A nanobody against RNA polymerase subunit Rpo6

The target was DNA-directed RNA polymerase subunit Rpo6, from the TACK group: MSKGNTSSSKFQVKIGPPWLTRFEKARILGIRALQISFGAPVLIPVEESENIDAIKIAERELEMGVLPIVIVRWTPEGRVQDIPLKFLKLSPP

The starting nanobody, numbered sequentially rather than by an antibody scheme, was: EVQLVESGGGLVQAGGSLRLSCVASGIITDDNMMAWYRQPPGNERDWVATIYRDAIAYADSVKGRFTVSRDNAKNTLYLQMNSLEPEDTATYYCWDDDRQIWGQGTLVTVSS

Backbone model:
Amino acid sequence: MSKGNTSSSKFQVKIGPPWLTRFEKARILGIRALQISFGAPVLIPVEESENIDAIKIAERELEMGVLPIVIVRWTPEGRVQDIPLKFLKLSPP
Amino acid sequence: EVQLVESGGGLVQAGGSLRLSCVASGIITDDNMMAWYRQPPGNERDWVATIYRDAIAYADSVKGRFTVSRDNAKNTLYLQMNSLEPEDTATYYCWDDDRQIWGQGTLVTVSS
Repeated sequence: MSKGNTSSSKFQVKIGPPWLTRFEKARILGIRALQISFGAPVLIPVEESENIDAIKIAERELEMGVLPIVIVRWTPEGRVQDIPLKFLKLSPP
Repeated sequence: EVQLVESGGGLVQAGGSLRLSCVASGIITDDNMMAWYRQPPGNERDWVATIYRDAIAYADSVKGRFTVSRDNAKNTLYLQMNSLEPEDTATYYCWDDDRQIWGQGTLVTVSS
């Protein structure tokens, strides 16, 4: 949970569904796994005794909601919305 | 190359109904995330609805009036539009999220 204050903004997803699409999830996991493979700090605890590859670590980070990622959605007419990942459900209902 | 072709648009009176079809030239299954968008004249393309397996989501402006469905045997996505309002006037586009392709659109005009 990020630093909260007592006031909050109401964020609306205006382009696409209110969940992370399959295409977006695959792209996030691929990019994050690559970063981890090149030595980026892991954002979750991982035991030394675990033999976990970078993709599995990225999946855990996504599930735990610790990835500070912004999803950019756009339409051919040039409409763009920047959506912080925390405002998207991780799975379709 | 797979193509999406929308049809079923036309002129309809406010309060009326239309059913749009989007036929894919390739195979679609429940694992394909498919969507409808619409572009009102002179405006940007807005999301309308998405379907993935049994999961369906609608934009607030169309909830309760529009229903998305599909028939995988016919490679067809449908949008049933009821209680149409003049604000629903737009070109409606089919979107295949897995293939990242758009259809050519079908025009819906709702007269008051």

All structures and binding effects described here were computed, not measured.

The first candidate made D31->G + M33->Q in CDR1, and predicted affinity was higher. Position 31 kept its backbone hydrogen bond to target R22, which needed no side chain. Methionine 33 had simply rested against target W19 and T21, whereas glutamine stayed against T21 and hydrogen-bonded to W19. That bond plausibly helped, though the swaps were not tested separately. This candidate became the reference.

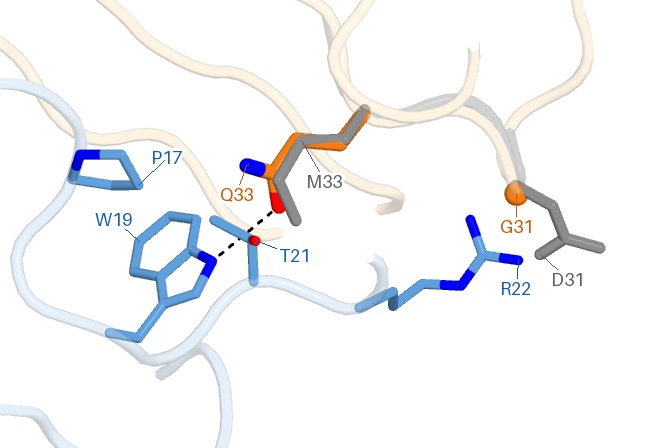
M33->Q + D31->G near target P17, W19, T21 and R22, with old side chains gray, new ones orange and target residues blue. Throughout, dashed lines are the polar contacts of just the one model drawn; the text goes by what most predictions agree on, which may be fewer bonds.

With G31->Y + A57->P + D97->G + D98->W, spread over all three CDRs, computed binding went down sharply. No reliable pose emerged. In the reference, A57 lay against target W19, D97 hydrogen-bonded to target T21 and D98 formed a salt bridge with target R22. Removing both CDR3 carboxylates was a likely cost, but no single swap could be blamed.

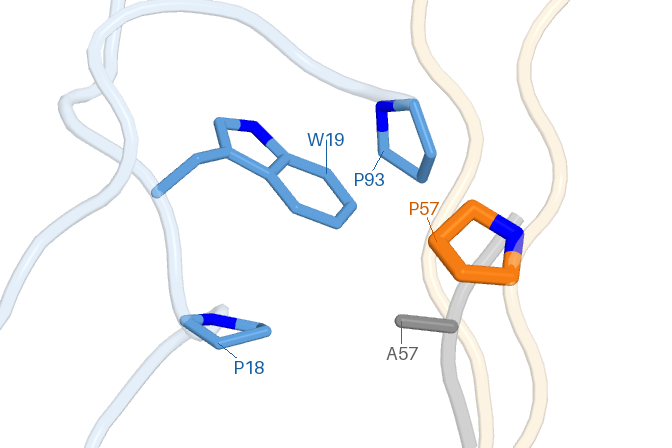
A57->P with target P18, W19 and P93.

N32->T + Q33->K, both in CDR1, was far inferior by the score. The complex could not be modelled with confidence. N32 had only grazed target R22, so suspicion fell more on the lysine, which replaced the hydrogen-bond partner of target W19 and brought a positive charge near that arginine.

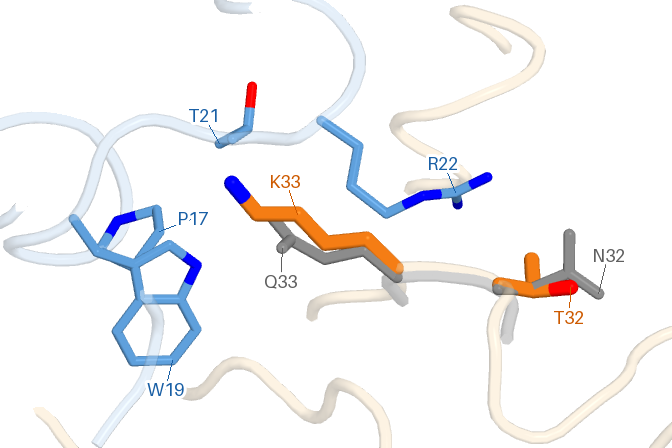
Q33->K + N32->T laid onto the reference pose, with target W19, T21 and R22.

Next came G31->L + A55->G + D98->N + Q100->R, for which predicted affinity was much lower. Its placement was uncertain. The swaps removed the CDR2 methyl group touching target P92 and P93, neutralized the salt-bridge partner of target R22, and put a cation where Q100 had met target F23. Any of these, or the leucine in CDR1, could have contributed.

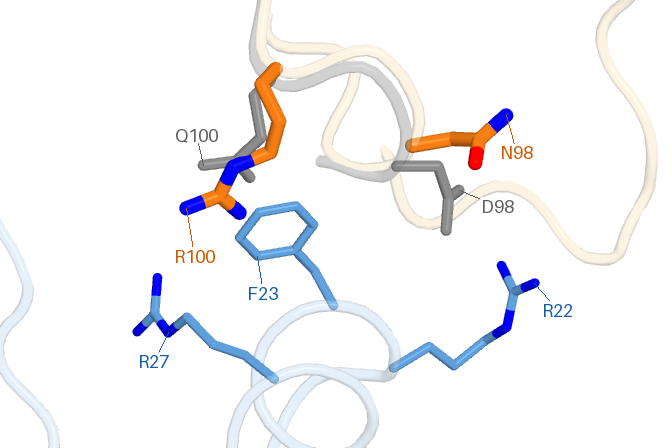
D98->N + Q100->R laid onto the reference pose, with target R22, F23 and R27.

Pairing A55->L in CDR2 with Q100->G in CDR3 sent computed binding steeply down. The model offered no dependable pose. Leucine may have been too large beside target P92 and P93, while glycine left no side chain to cover target F23.

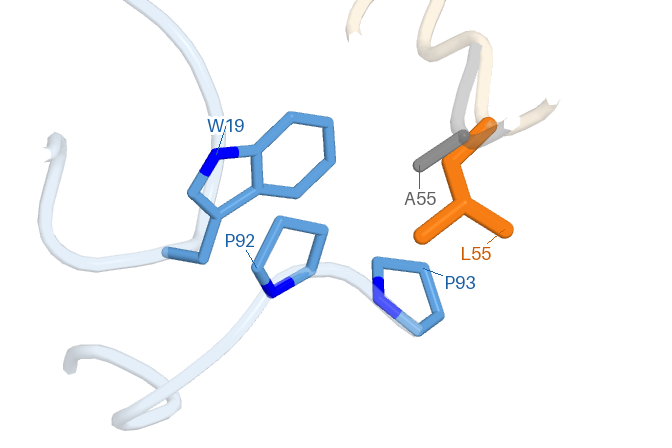
A55->L with target W19, P92 and P93.

The single swap Q33->W was far inferior by the score. No convincing complex formed in the model. Glutamine had fitted against target T21 while bonding to target W19, and a rigid indole probably could neither fit that space nor reproduce the bond.

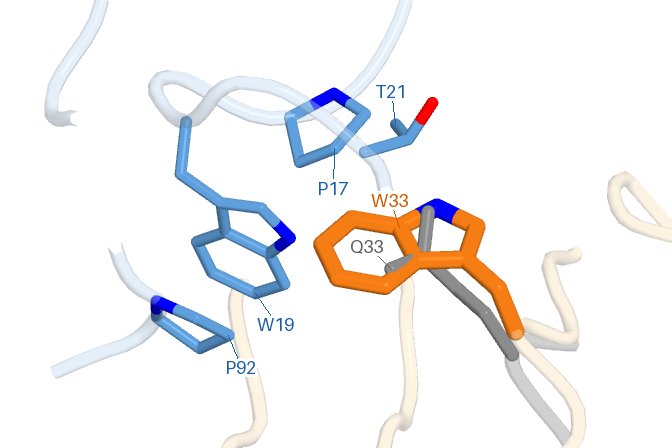
Q33->W laid onto the reference pose, with target P17, W19, T21 and P92.

For Q33->K alone, predicted affinity was again much lower. The pose was unresolved, so lysine was enough to do this without the earlier N32->T. Unlike glutamine, a charged lysine cannot accept a hydrogen bond, and it would sit near the like charge of target R22. Either property could explain the loss.

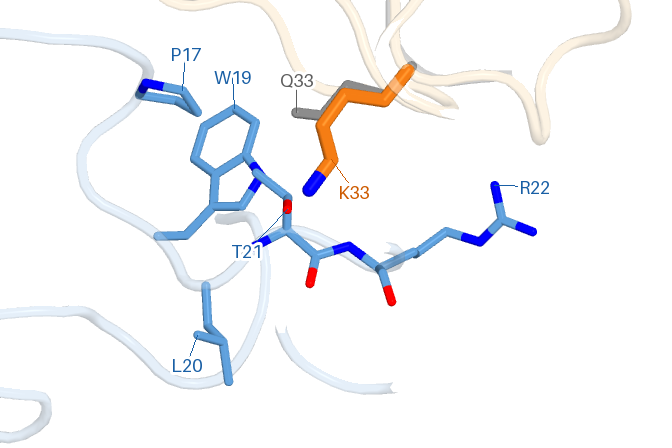
Q33->K laid onto the reference pose, with target W19, L20, T21 and R22.

N32->H + D97->E left computed binding about level. Histidine in CDR1 made no lasting contact, where asparagine had just brushed target R22. In CDR3, glutamate kept the hydrogen bond to target T21 and reached target F23, but also approached the negative charge of target E24. Gain and penalty may have cancelled, and the reference was unchanged.

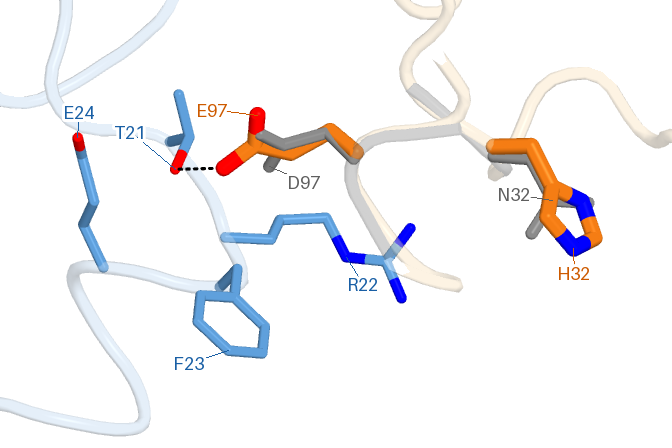
D97->E + N32->H with target T21, R22, F23 and E24.

With D97->F at the same CDR3 position, predicted affinity was higher. Phenylalanine gave up the hydrogen bond to target T21 and instead lay against target G16, P17, T21 and R73, and the nanobody shifted. Its Q33 now touched target P17, and framework Y37 bonded to the backbone of target K14 and G16. Framework Q39, E44 and R45 lost their respective contacts with target E77, R79 and T75. Burying the ring and forming the new bonds apparently outweighed those losses. This became the reference.

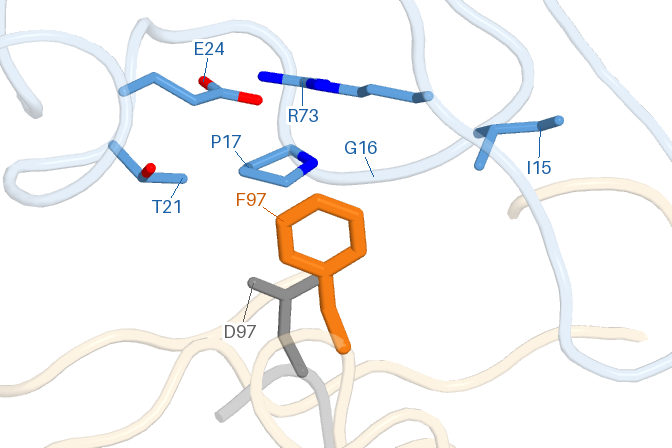
D97->F with the old binder laid onto the new pose, showing target G16, P17, T21 and R73.

On that background, G31->D + Q33->E sent computed binding far down. No trustworthy pose was found. G31 had been only marginally in contact with target R22, while Q33 lay against target P17 and T21 and bonded to W19. The shifted arrangement may have accommodated extra negative charge in CDR1 poorly.

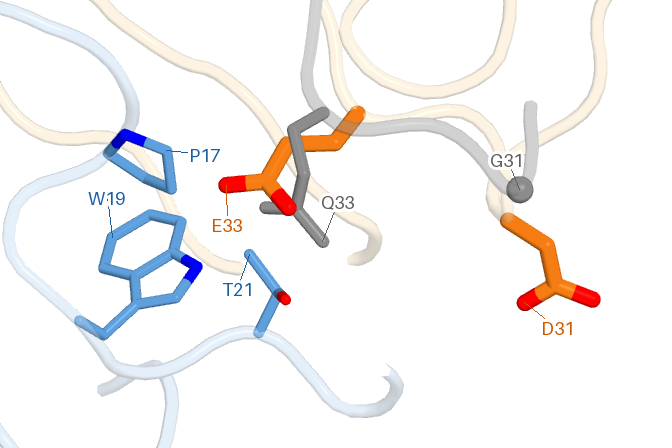
Q33->E + G31->D laid onto the reference pose, with target P17, W19 and T21.

G31->L by itself was far inferior by the score. The binder could not be placed reliably, and the glycine's faint contact with target R22 did not explain why. A branched, hydrophobic side chain may have disturbed the CDR1 loop itself.

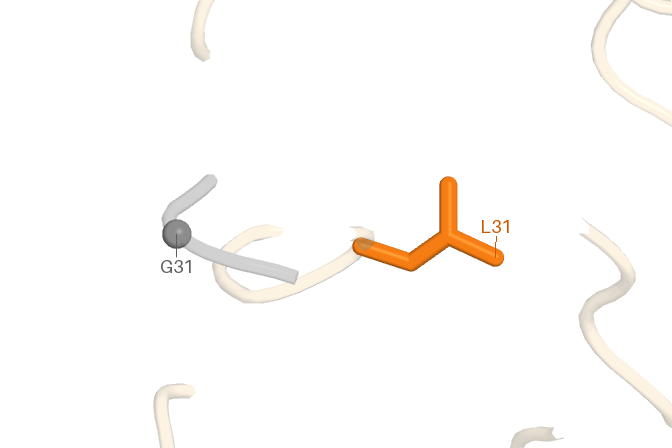
G31->L laid onto the reference pose, with no target residue close enough to be drawn.

Predicted affinity was much lower for G31->D + Q33->I + A55->S + F97->D. The binding mode was left undefined. Isoleucine could not hydrogen-bond to target W19, serine made the contact with target W19, P92 and P93 more polar, and the ring beside target G16 and P17 was gone. Earlier designs had tolerated both aspartates, which cast some suspicion on the other swaps.

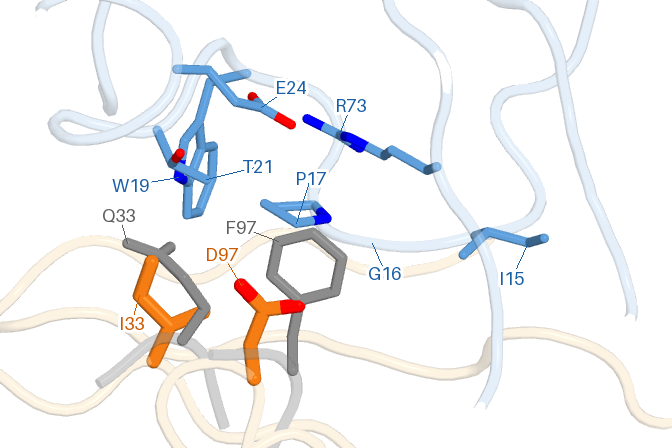
F97->D + Q33->I laid onto the reference pose, with target G16, P17, W19, T21 and R73.

Q33->E in CDR1, joined by D54->S + A55->S + I56->T in CDR2, took computed binding down heavily. Again the pose was uncertain. D54 and I56 had made no persistent target contact, but Q33 and A55 had both met target W19. This candidate repeated the pairing of E33 with F97, although the CDR2 swaps could also have been responsible.

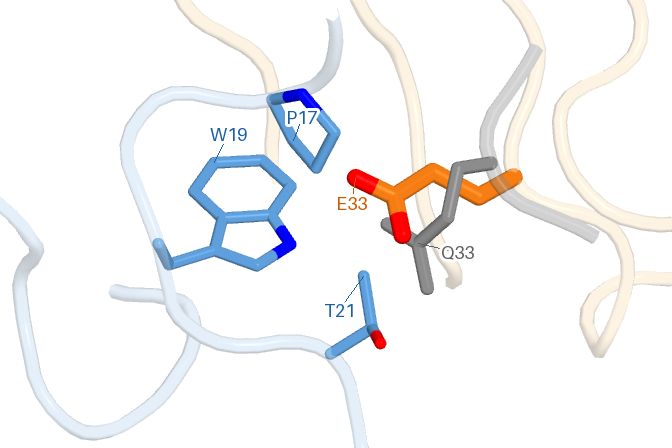
Q33->E laid onto the reference pose, with target P17, W19 and T21.

The candidate with G31->D + N32->S + Q33->E + F97->E was superior by the score. D31 made the backbone hydrogen bond to target R22, while S32, like the asparagine before it, had no stable contact. E33 kept the bond to target W19 and the contact with T21, and added a bond to the backbone of R22. E97 bonded to target T21 and touched F23, though it was close to E24.

Framework Q39, E44 and R45 regained target E77, R79 and T75, while Y37 lost its bond to target K14 and W95 left target I15 and T75. The same swaps at 31 and 33 had fared badly alongside N32 and F97, so their value depended on position 32, position 97 or both. The likelier reading was that replacing the ring restored an arrangement that suited E33. All four swaps were carried into the new reference.

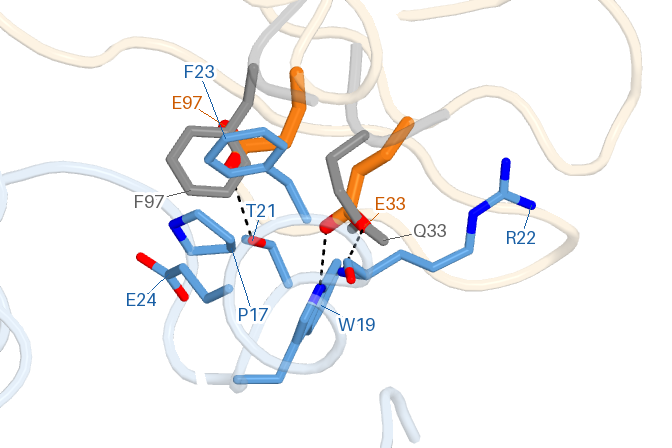
F97->E + Q33->E with the old binder laid onto the new pose, showing target W19, T21, R22, F23 and E24.

Reversing a charge with E33->K made predicted affinity far lower. No credible pose remained. Glutamate could accept hydrogen bonds from target W19 and the R22 backbone, which lysine could not, in keeping with the earlier results for K33.

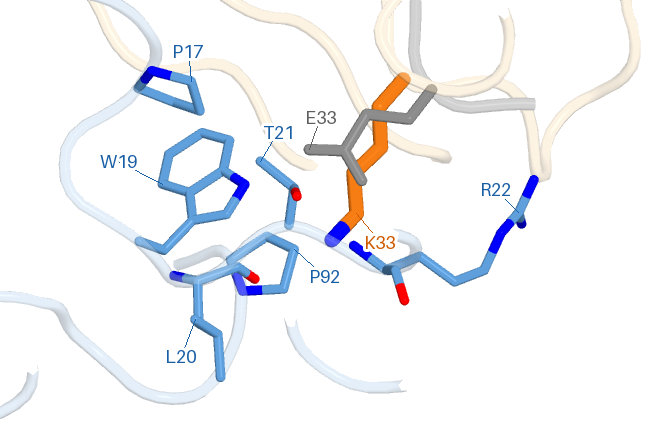
E33->K with target P17, W19, T21 and R22.

A55->V in CDR2 was inferior by the score. Valine still touched target P92 and P93 but lost the alanine's contact with target W19. Binder W47 also lost target I15, and binder A57 lost target P18. The branched side chain seemed to ease this face of the nanobody away from the target.

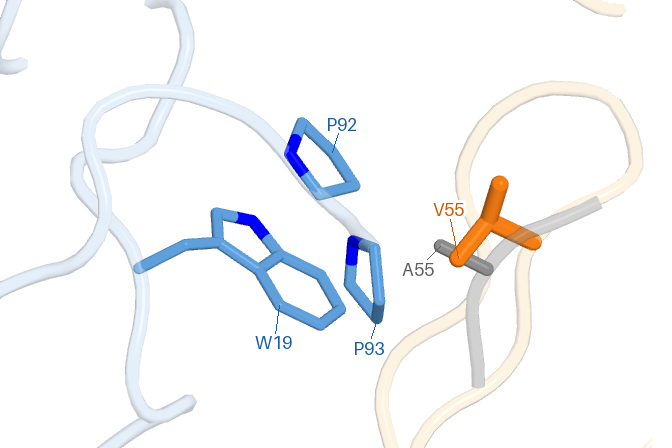
A55->V with target W19, P92 and P93.

Computed binding went down with T50->G + Y52->H, also in CDR2. Threonine had rested on target P17, whereas glycine only skimmed target W19. Histidine kept the tyrosine's contacts with target R22 and P92. Binder W47 traded target I15 for P18, while A55 lost target W19 and A57 lost target P18. The smaller side chains probably loosened the fit, though their shares could not be separated.

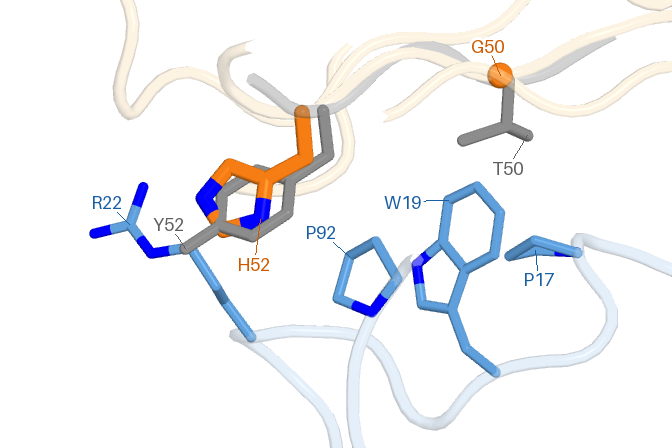
Y52->H + T50->G with target P17, W19, R22 and P92.

For D31->N + T50->A + E97->M + D98->K, predicted affinity was much lower. The model did not settle on a pose. Alanine trimmed the side chain against target P17, methionine removed the carboxylate bonded to target T21, and lysine set a like charge where D98 had paired with target R22. That reversal was an obvious suspect, but it was not isolated.

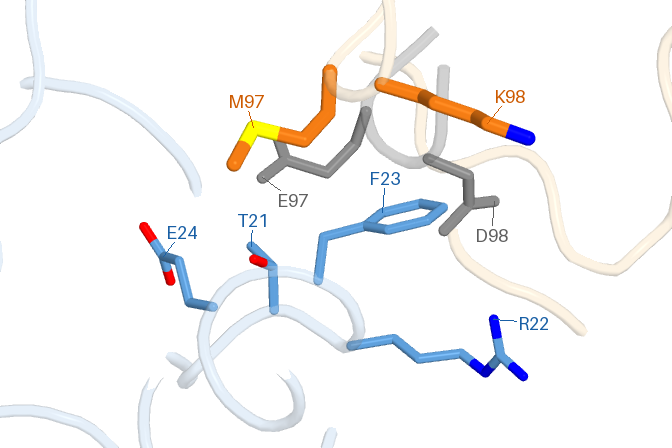
E97->M + D98->K with target T21, R22, F23 and E24.

Q100->S in CDR3 was far inferior by the score. Glutamine had lain against target F23, and serine, apparently too short, made no sustained contact. The drop was large for such a modest change, suggesting that covering this ring mattered, perhaps also for holding CDR3 in place.

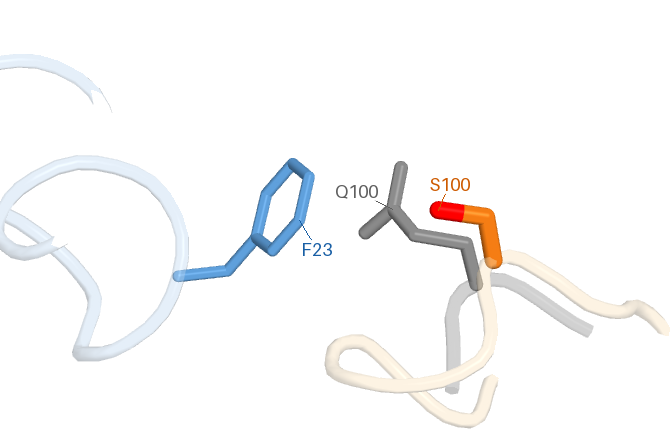
Q100->S with target F23.

The best design overall was the G31->D + N32->S + Q33->E + F97->E candidate, which differed from the start by N32->S + M33->E + D97->E. Its predicted affinity was much higher than the start's, and its interface was modelled with moderate confidence.

Its sequence was: EVQLVESGGGLVQAGGSLRLSCVASGIITDDSEMAWYRQPPGNERDWVATIYRDAIAYADSVKGRFTVSRDNAKNTLYLQMNSLEPEDTATYYCWDEDRQIWGQGTLVTVSS

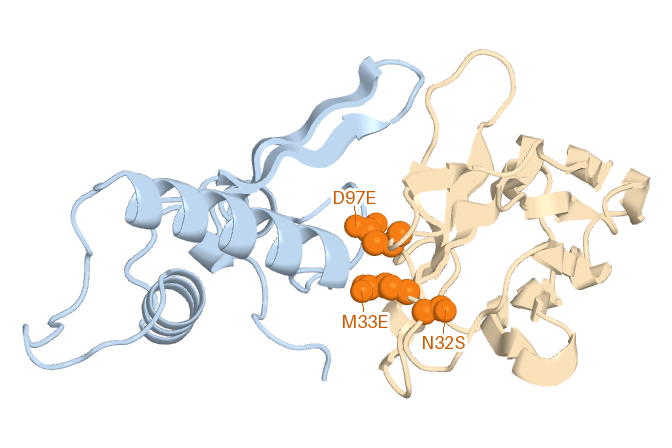
The final complex, with the target pale blue, the binder pale orange and side chains that differ from the start as orange spheres.

Taken together, the predictions favored a binder that met target W19 through F23 with polar and acidic side chains. Binder position 33 did best with a slender hydrogen-bond acceptor, either glutamine or, in the right context, glutamate. Position 97 could offer a carboxylate to target T21 or a phenyl ring to target G16 and P17, but the ring shifted the pose, and E33 was never favored alongside it. D98 paired with target R22 in every reference, though it was never swapped alone, and position 100 appeared to need glutamine's reach to cover target F23. Position 31 bonded through its backbone and tolerated glycine or aspartate.

Against target W19 and the nearby prolines, the models preferred a small alanine at binder position 55, with T50, Y52 and A57 left in place. The framework was never varied but supplied much of the interface, with W47 against target I15 through P17, Q39, R45 and W102 along target T75 through E77, and E44 and D46 at target R79. The predictions argued against lysine or tryptophan at 33, leucine at 31, extra bulk at 55 and a shorter side chain at 100, and more tentatively against giving up the negative charge facing target R22.